Target: putative pre-16S rRNA nuclease from Halarsenatibacteraceae (the chain shown may be one domain of it): MRVLAIDYGQKRVGLAISDRLGITAQPYKTIINESREELIEELAEIIKKNDITEVVIGLPLHMNGTEGERAEKSRILATELEDALNISVFLQDERLSSAEVEKVMLAGDLSRAKRRAKRDKLAASIILRTYLANRKGGN
Starting binder, a 67-residue minibinder: SKVEEYEAELEVLDNIIIRLLVDKVFLAEEMKTGSKKARREYRATMKTLRAVVRKEKEVDALLARAQ

Here is the predicted structure of the unmutated complex.
Amino acid sequence: MRVLAIDYGQKRVGLAISDRLGITAQPYKTIINESREELIEELAEIIKKNDITEVVIGLPLHMNGTEGERAEKSRILATELEDALNISVFLQDERLSSAEVEKVMLAGDLSRAKRRAKRDKLAASIILRTYLANRKGGN
Amino acid sequence: SKVEEYEAELEVLDNIIIRLLVDKVFLAEEMKTGSKKARREYRATMKTLRAVVRKEKEVDALLARAQ
């Protein structure tokens, strides 16, 4: 049992991966989002290579809980992955992680360029850790 | 090569920094409940984070010179 977390972005997609027991969240990589078809192909290769059994995609809600364009695109990606790969895909509310990521990155002693480079994998890692904690606590 | 070695070290450091930043986020949330253990762990995390970021800067400089 291994979980892949996806922080979907217009230009870049951040990835985090769990251990095989589904307990810990590890940063994995950032990939370039050139087209939806290329993105799905690359995700399919990652899923196969790493024996991923579940996917969680961050759901970037507005702070009042409403959905915008990014949330809609995340839902579409989830459906496309389920259809293409016959794999379970879940959505994880990102509201708190987005605000905390910015605070954490600014409080660090990192340059602006380094903060930007780490943002996607950090966001994906937080999505994954939150998902694993909720799943473990709910079962 | 030296460039490849530095790039590999930066990838390792990058992942360590990201894991420490994730810990920081969750510890900060836990501290809101009044946990003194979380506060101690947060301070230790910050100390380690500063050390690793310092190491990353050193390796960045070495990579820049090797290019």
Every structure here is a computer prediction, and each binding outcome is judged from those predicted interfaces, not measured in a laboratory.

The first mutant carries Val25Ile. Position 25 lies in the binder's first helix, where the valine rests against the target's Glu100, Val104 and Ile126. When introduced into this binder, Val25Ile is predicted to have essentially no effect on binding to the target, so the starting design remains the incumbent, the best design so far. The isoleucine touches the same three target residues. One extra methylene on an already greasy side chain probably changes too little to matter.

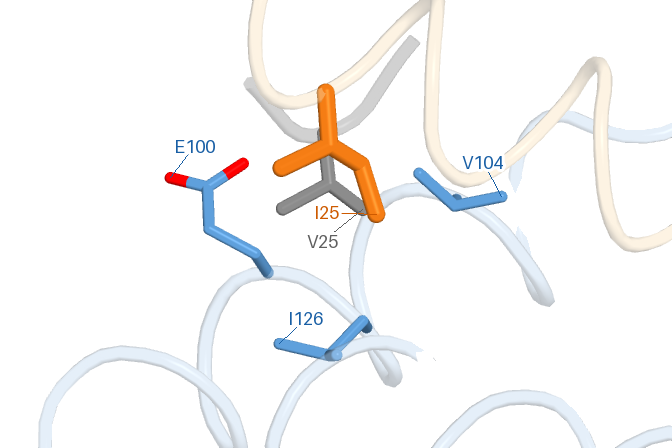
Close-up of Val25Ile, with the old side chain in gray, the new one in orange and the target's Glu100, Val104 and Ile126 in blue. Only one of the repeated predictions is pictured each time, with dashes for its possible hydrogen bonds; only those that persist from model to model count as bonds in the text.

The next mutant carries Phe26Gly, also in the first helix. The phenylalanine lies against the target's Ile126 and Arg129. Applied to this binder, Phe26Gly is predicted to be severely detrimental to binding the target, and the incumbent stays. Glycine keeps no steady contact with the target, and the whole modelled pose shifts. Binder residue Leu21 loses the target's Leu122, and Asp14 loses its salt bridge with Lys121. The likely reason is simple: glycine has no side chain to replace the large aromatic ring.

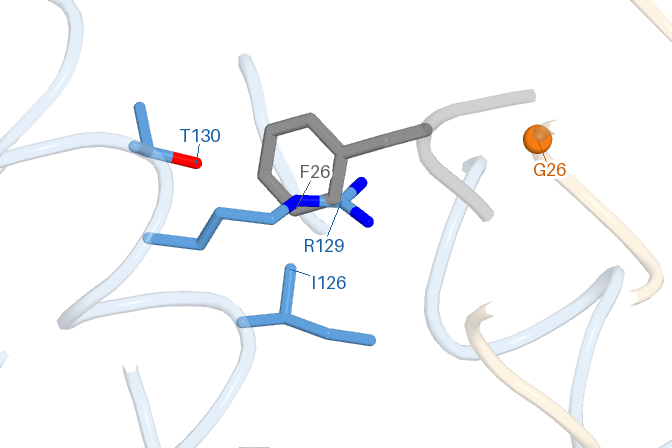
Close-up of Phe26Gly, with the target's Ile126, Arg129 and Thr130.

Now take Arg19Phe. Arg19 sits on the first helix and lies against the target's Pro27. When Arg19Phe is introduced into the incumbent, predicted binding to the target declines, and the substitution is dropped. The phenylalanine still reaches Pro27 and adds contact with Gln26, while the salt bridge between binder Glu56 and target Lys114 disappears from the model. More contact at position 19 therefore does not mean better binding. A bulky, greasy ring may simply be poorly suited to a spot beside polar Gln26.

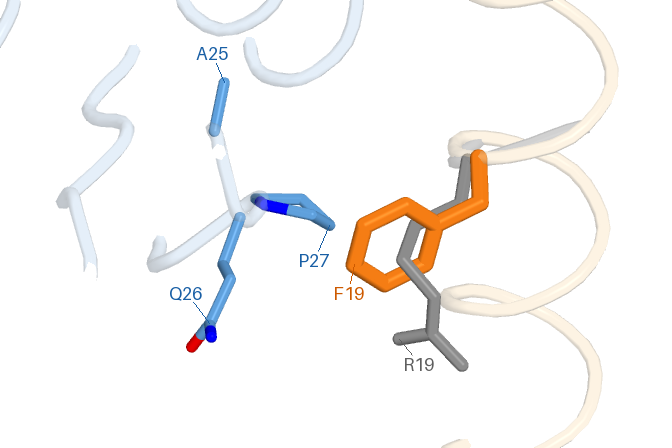
Close-up of Arg19Phe, with the target's Ala25, Gln26 and Pro27.

The substitution Val22Thr exchanges two side chains of similar size but different polarity. In the incumbent, Val22 of the first helix touches the target's Ile126. When introduced into this binder, Val22Thr is predicted to improve binding to the target, and the mutant becomes the incumbent. Threonine now touches Ser125 instead of Ile126, and binder Asp14 no longer lies against Lys118. Trading a nonpolar neighbor for a polar one may suit threonine's hydroxyl, but the contacts alone do not account for the gain.

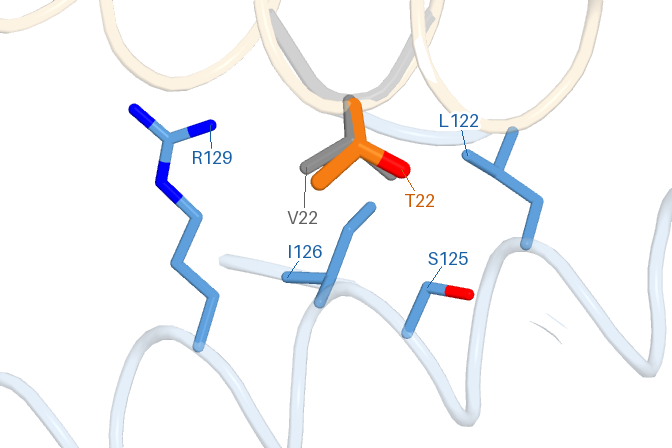
Close-up of Val22Thr, with the target's Leu122, Ser125, Ile126 and Arg129.

Val53Leu moves to the binder's second helix. Val53 nestles against the target's Asp109 and Leu110, both in a loop. Applied to this binder, Val53Leu is predicted to be detrimental to binding the target, so valine is kept. Leucine holds on to Leu110 but gives up Asp109. Both side chains are nonpolar, so greasiness is not the issue; the larger leucine probably fits this spot less well.

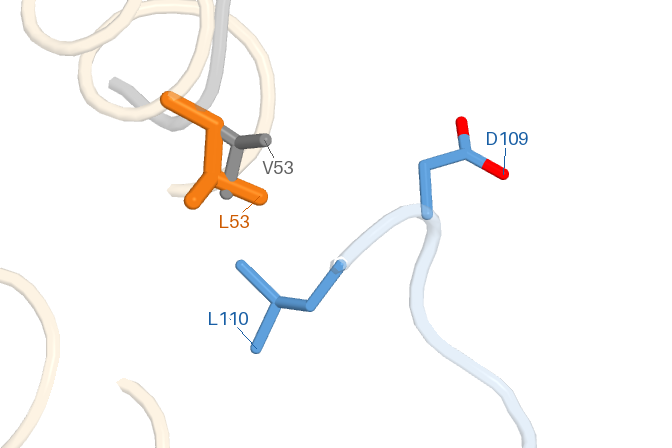
Close-up of Val53Leu, with the target's Asp109 and Leu110.

Glu4Ala lies near the start of the first helix, where the glutamate has no steady contact with the target. When Glu4Ala is introduced into the incumbent, predicted binding to the target holds steady, and the incumbent is unchanged. Alanine makes no steady contact either. A residue this far from the partner has little direct means of influencing the interface, even when its charge is removed.

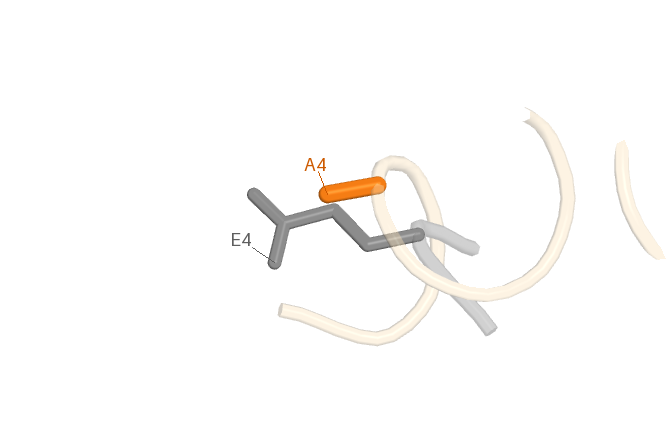
Close-up of Glu4Ala; no target residue is close enough to be drawn.

Val25Ile is now tested in the incumbent, which has threonine at position 22. Here Val25 touches the target's Val104 and Ile126. When introduced into this binder, Val25Ile is predicted to impair binding to the target, and it is not carried forward. Isoleucine keeps both contacts and adds Glu100, yet Thr22 loses Ser125, Ile17 loses Lys118, and Asp14 exchanges its salt bridge with Lys121 for contact with Lys118. The same substitution is neutral beside Val22, so its effect seems to depend on its surroundings. Perhaps the extra bulk disturbs the neighboring contacts.

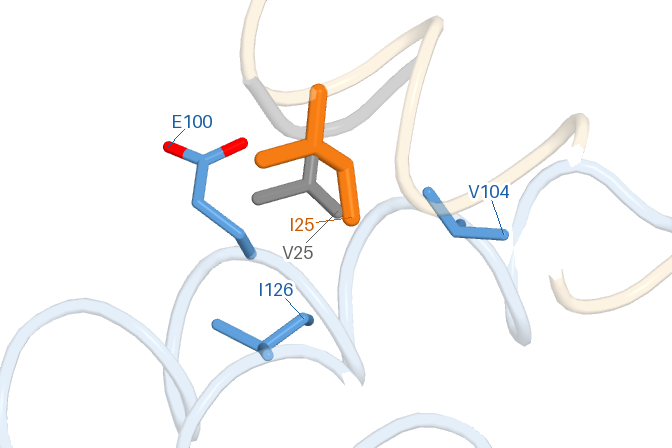
Close-up of Val25Ile beside Thr22, with the target's Glu100, Val104 and Ile126.

Asp14Ser removes a negative charge from the first helix. The aspartate forms salt bridges with the target's Lys118 and Lys121. Applied to this binder, Asp14Ser is predicted to be beneficial for binding the target, and the mutant becomes the incumbent. Serine makes a hydrogen bond to Lys118 in place of the two salt bridges. On charge alone one would expect a loss, so the contacts do not explain this result.

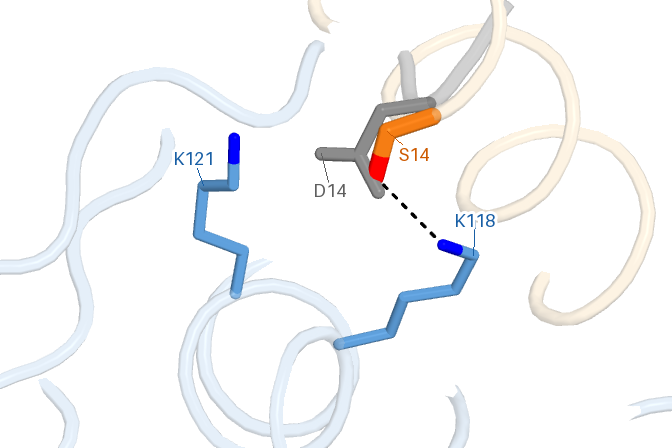
Close-up of Asp14Ser, with the target's Lys118 and Lys121.

Asn15Glu sits next door, on the same helix. Asn15 rests against the target's Pro27 and hydrogen-bonds to Lys121. When Asn15Glu is introduced into the incumbent, predicted binding to the target declines sharply, and asparagine is retained. Glutamate keeps only a marginal touch on Pro27 and forms no salt bridge with Lys121, despite the opposite charges. Ser14 also loses its hydrogen bond to Lys118, and Glu56 its contact and salt bridge with Lys114. The weakened hold on Pro27 is a plausible part of the cause.

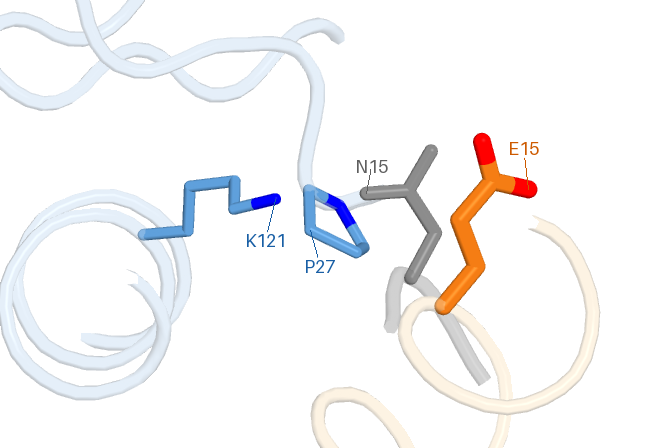
Close-up of Asn15Glu, with the target's Pro27 and Lys121.

Glu29Asp keeps the charge but shortens the side chain. Glu29, further along the first helix, lies near the target's Glu100, a like charge that should repel it. When introduced into this binder, Glu29Asp is predicted to impair binding to the target severely, and the incumbent stands. Aspartate has no steady contact with the target. Elsewhere, the hydrogen bond from Ser14 to Lys118 and the salt bridge from Glu56 to Lys114 both vanish. Aspartate's shorter reach may matter here, though so small a change hardly explains so large a loss.

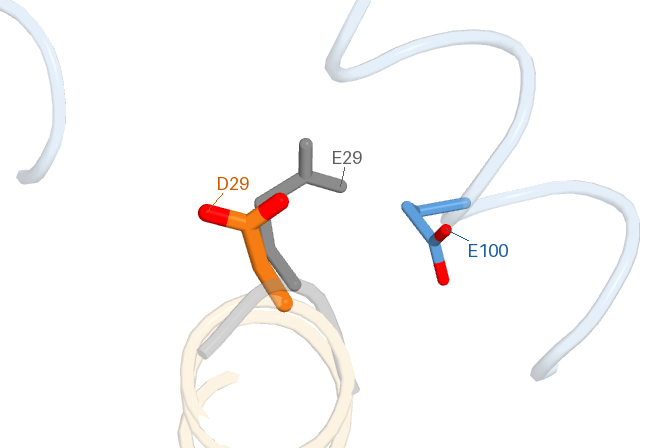
Close-up of Glu29Asp, with the target's Glu100.

One mutant combines Arg19Lys/Leu21Phe/Asp60Ser. In the incumbent, Arg19 touches the target's Pro27, and Leu21 is buried against Val104 and Leu122. Asp60, on the second helix, forms a salt bridge with Lys114. Applied to this binder, the trio is predicted to be strongly detrimental to binding the target, and none of it is kept. The model no longer places the binder reliably, so new contacts cannot be read. Losing the negative charge opposite Lys114 may contribute, but the three effects cannot be separated.

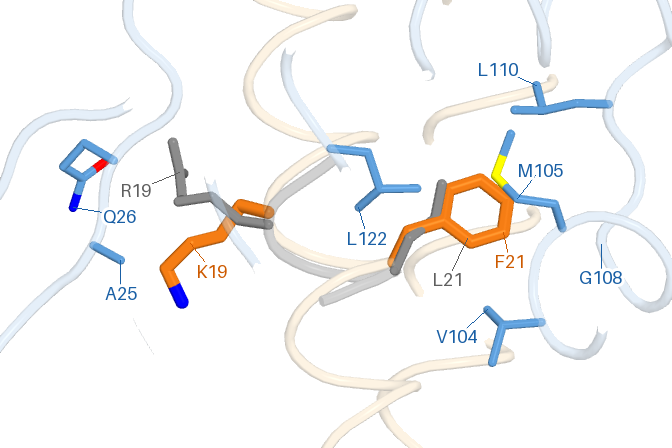
Close-up of Leu21Phe and Arg19Lys, with the target's Ala25, Gln26, Val104, Met105, Gly108, Leu110 and Leu122.

Another triple mutant carries Phe26Leu/Lys32Gln/Glu56Gln. Phe26 touches the target's Ile126 and Arg129, Lys32 forms a salt bridge with Glu100, and Glu56 on the second helix pairs with Lys114 and Lys118. When Phe26Leu/Lys32Gln/Glu56Gln is introduced into the incumbent, predicted binding to the target falls steeply, and the incumbent is unchanged. Again the binder has no dependable position in the model. The set removes an aromatic ring and two charges that pair with the target, a reasonable suspicion for the loss, but no single substitution can be blamed.

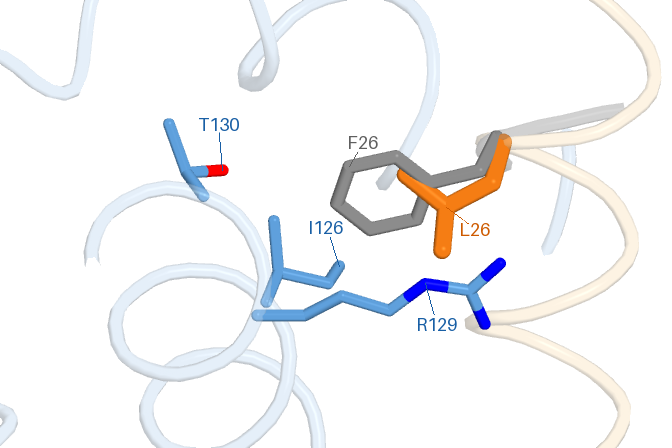
Close-up of Phe26Leu, with the mutant laid onto the earlier design's pose and the target's Ile126, Arg129 and Thr130 drawn.

Thr22Val/Lys24Gly/Val25Ile changes three nearby positions on the first helix. Thr22 touches the target's Ser125, Lys24 lies against Val104, and Val25 contacts Glu100, Val101, Val104 and Ile126. When introduced into this binder, the trio is predicted to improve binding to the target, and the mutant becomes the incumbent. Val22 now meets Ser125 and Arg129, Gly24 scarcely reaches Val104, and Ile25 contacts Val101, Val104 and Leu122. Leu21 also gains Met105 and Leu110, and Met46 on the second helix gains Val104. A larger nonpolar contact area is a likely reason, though the credit cannot be divided among the three.

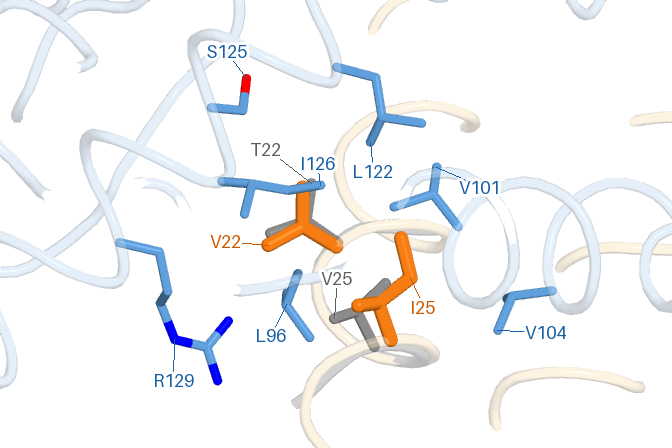
Close-up of Val25Ile and Thr22Val, with the target's Leu96, Val101, Val104, Leu122, Ser125, Ile126 and Arg129.

Arg19Thr returns to the edge of the first helix. Arg19 now hydrogen-bonds to the target's Gln26 and lies against Pro27. Applied to this binder, Arg19Thr is predicted to be neutral for binding the target, and arginine stays. Threonine keeps only a faint touch on Pro27. Arginine's contacts here appear to be worth little, perhaps because a small polar side chain is also comfortable at this position.

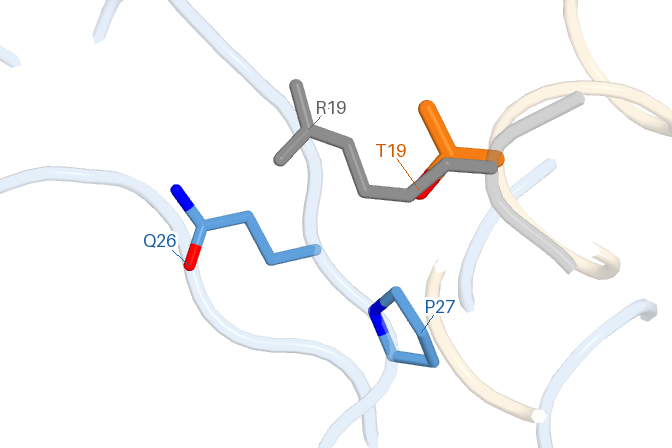
Close-up of Arg19Thr, with the target's Gln26 and Pro27.

Ile25Ser puts a small polar side chain where isoleucine meets the target's Val101, Val104 and Leu122. When Ile25Ser is introduced into the incumbent, predicted binding to the target declines, and isoleucine is kept. Serine touches Glu100 and Val101 but loses Val104 and Leu122. Nearby, Phe26 loses Ile126 and Glu29 loses Leu96, while on the second helix Arg50 loses Asp109. Serine is probably too small and too polar for these nonpolar neighbors.

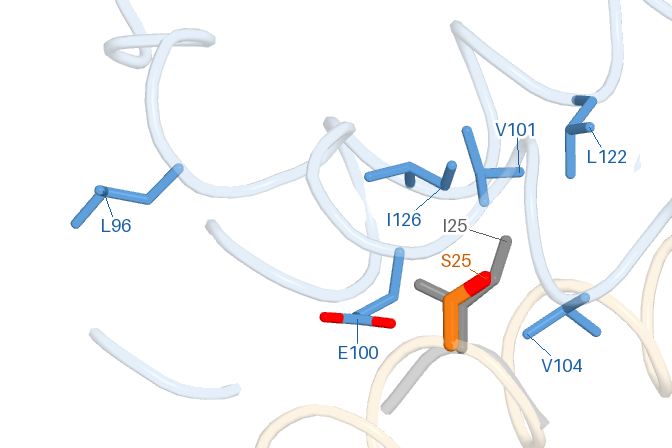
Close-up of Ile25Ser, with the target's Leu96, Glu100, Val101, Val104, Leu122 and Ile126.

Glu29Gln removes the charge but keeps the side chain's length. Glu29 touches the target's Leu96 and sits near the like-charged Glu100. When introduced into this binder, Glu29Gln is predicted to have essentially no effect on binding to the target, and the incumbent stands. Glutamine keeps Leu96 and adds a hydrogen bond to Glu100. Relieving the repulsion brings no visible benefit, so the negative charge itself seems to matter little here.

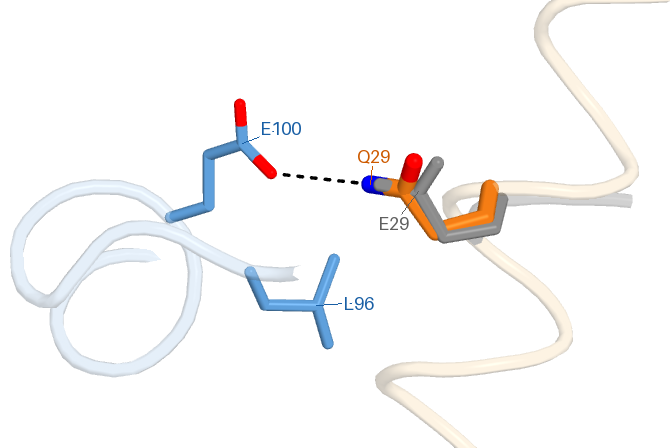
Close-up of Glu29Gln, with the target's Leu96 and Glu100.

Asn15Tyr places an aromatic ring where Asn15 touches the target's Pro27 and hydrogen-bonds to Lys121. Applied to this binder, Asn15Tyr is predicted to be neutral for binding the target, and asparagine stays. Tyrosine rests against Gln26 and Pro27 but loses the bond to Lys121, and Ser14 loses its own to Lys118. Firm contact with Pro27 may compensate for the missing hydrogen bonds.

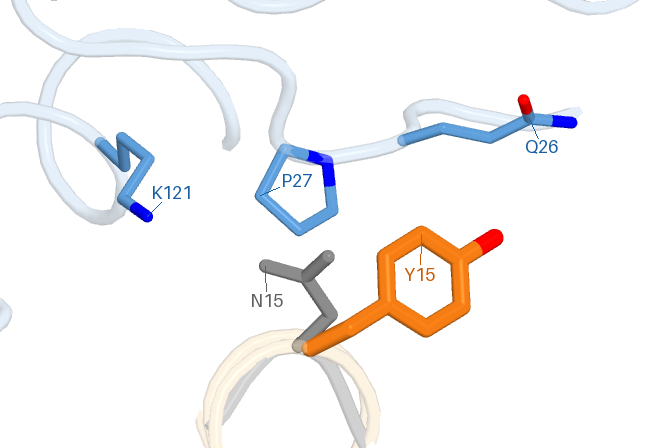
Close-up of Asn15Tyr, with the target's Gln26, Pro27 and Lys121.

The overall best is therefore the Thr22Val/Lys24Gly/Val25Ile mutant, predicted to bind far better than the starting design. It differs from the start by Asp14Ser, Lys24Gly and Val25Ile, since position 22 is valine once more.
Final binder: SKVEEYEAELEVLSNIIIRLLVDGIFLAEEMKTGSKKARREYRATMKTLRAVVRKEKEVDALLARAQ

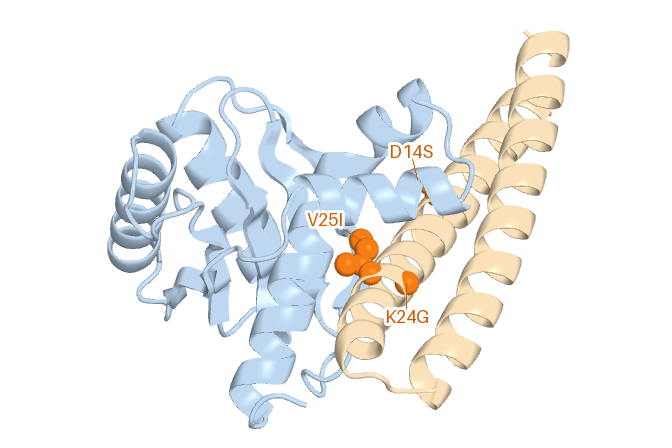
The whole final complex, with the target in pale blue, the binder in pale orange and the side chains that differ from the start as orange spheres.

What does this target want from a binder? The predictions favor a nonpolar face on the first helix, with Ile18, Leu21, Ile25 and Phe26 set against the target's Val101, Val104, Leu122 and Ile126. Position 25 needs a greasy side chain, and serine is to be avoided. Whether valine or isoleucine is better depends on the neighbors. Position 26 favors phenylalanine: glycine is strongly disfavored, while leucine fails only in company, so its own effect is unknown. Position 22 accepts valine or threonine, each in a different setting.

At the rim, position 15 needs a side chain that holds Pro27. Asparagine and tyrosine serve equally well, and glutamate is to be avoided. Position 19 tolerates arginine or threonine but not phenylalanine. Position 29 favors the length of glutamate or glutamine over the shorter aspartate.

Charge calls for care. The target offers Lys114, Lys118 and Lys121, yet serine is favored over aspartate at position 14, and glutamate at 15 does badly. Glu56 and Asp60 pair with Lys114, and Lys32 with Glu100. Keeping them is sensible, but they are changed only within failed triples, so their individual worth is unproven. On the second helix, position 53 favors compact valine over leucine beside Leu110. Position 4, far from the target, is free to change to alanine.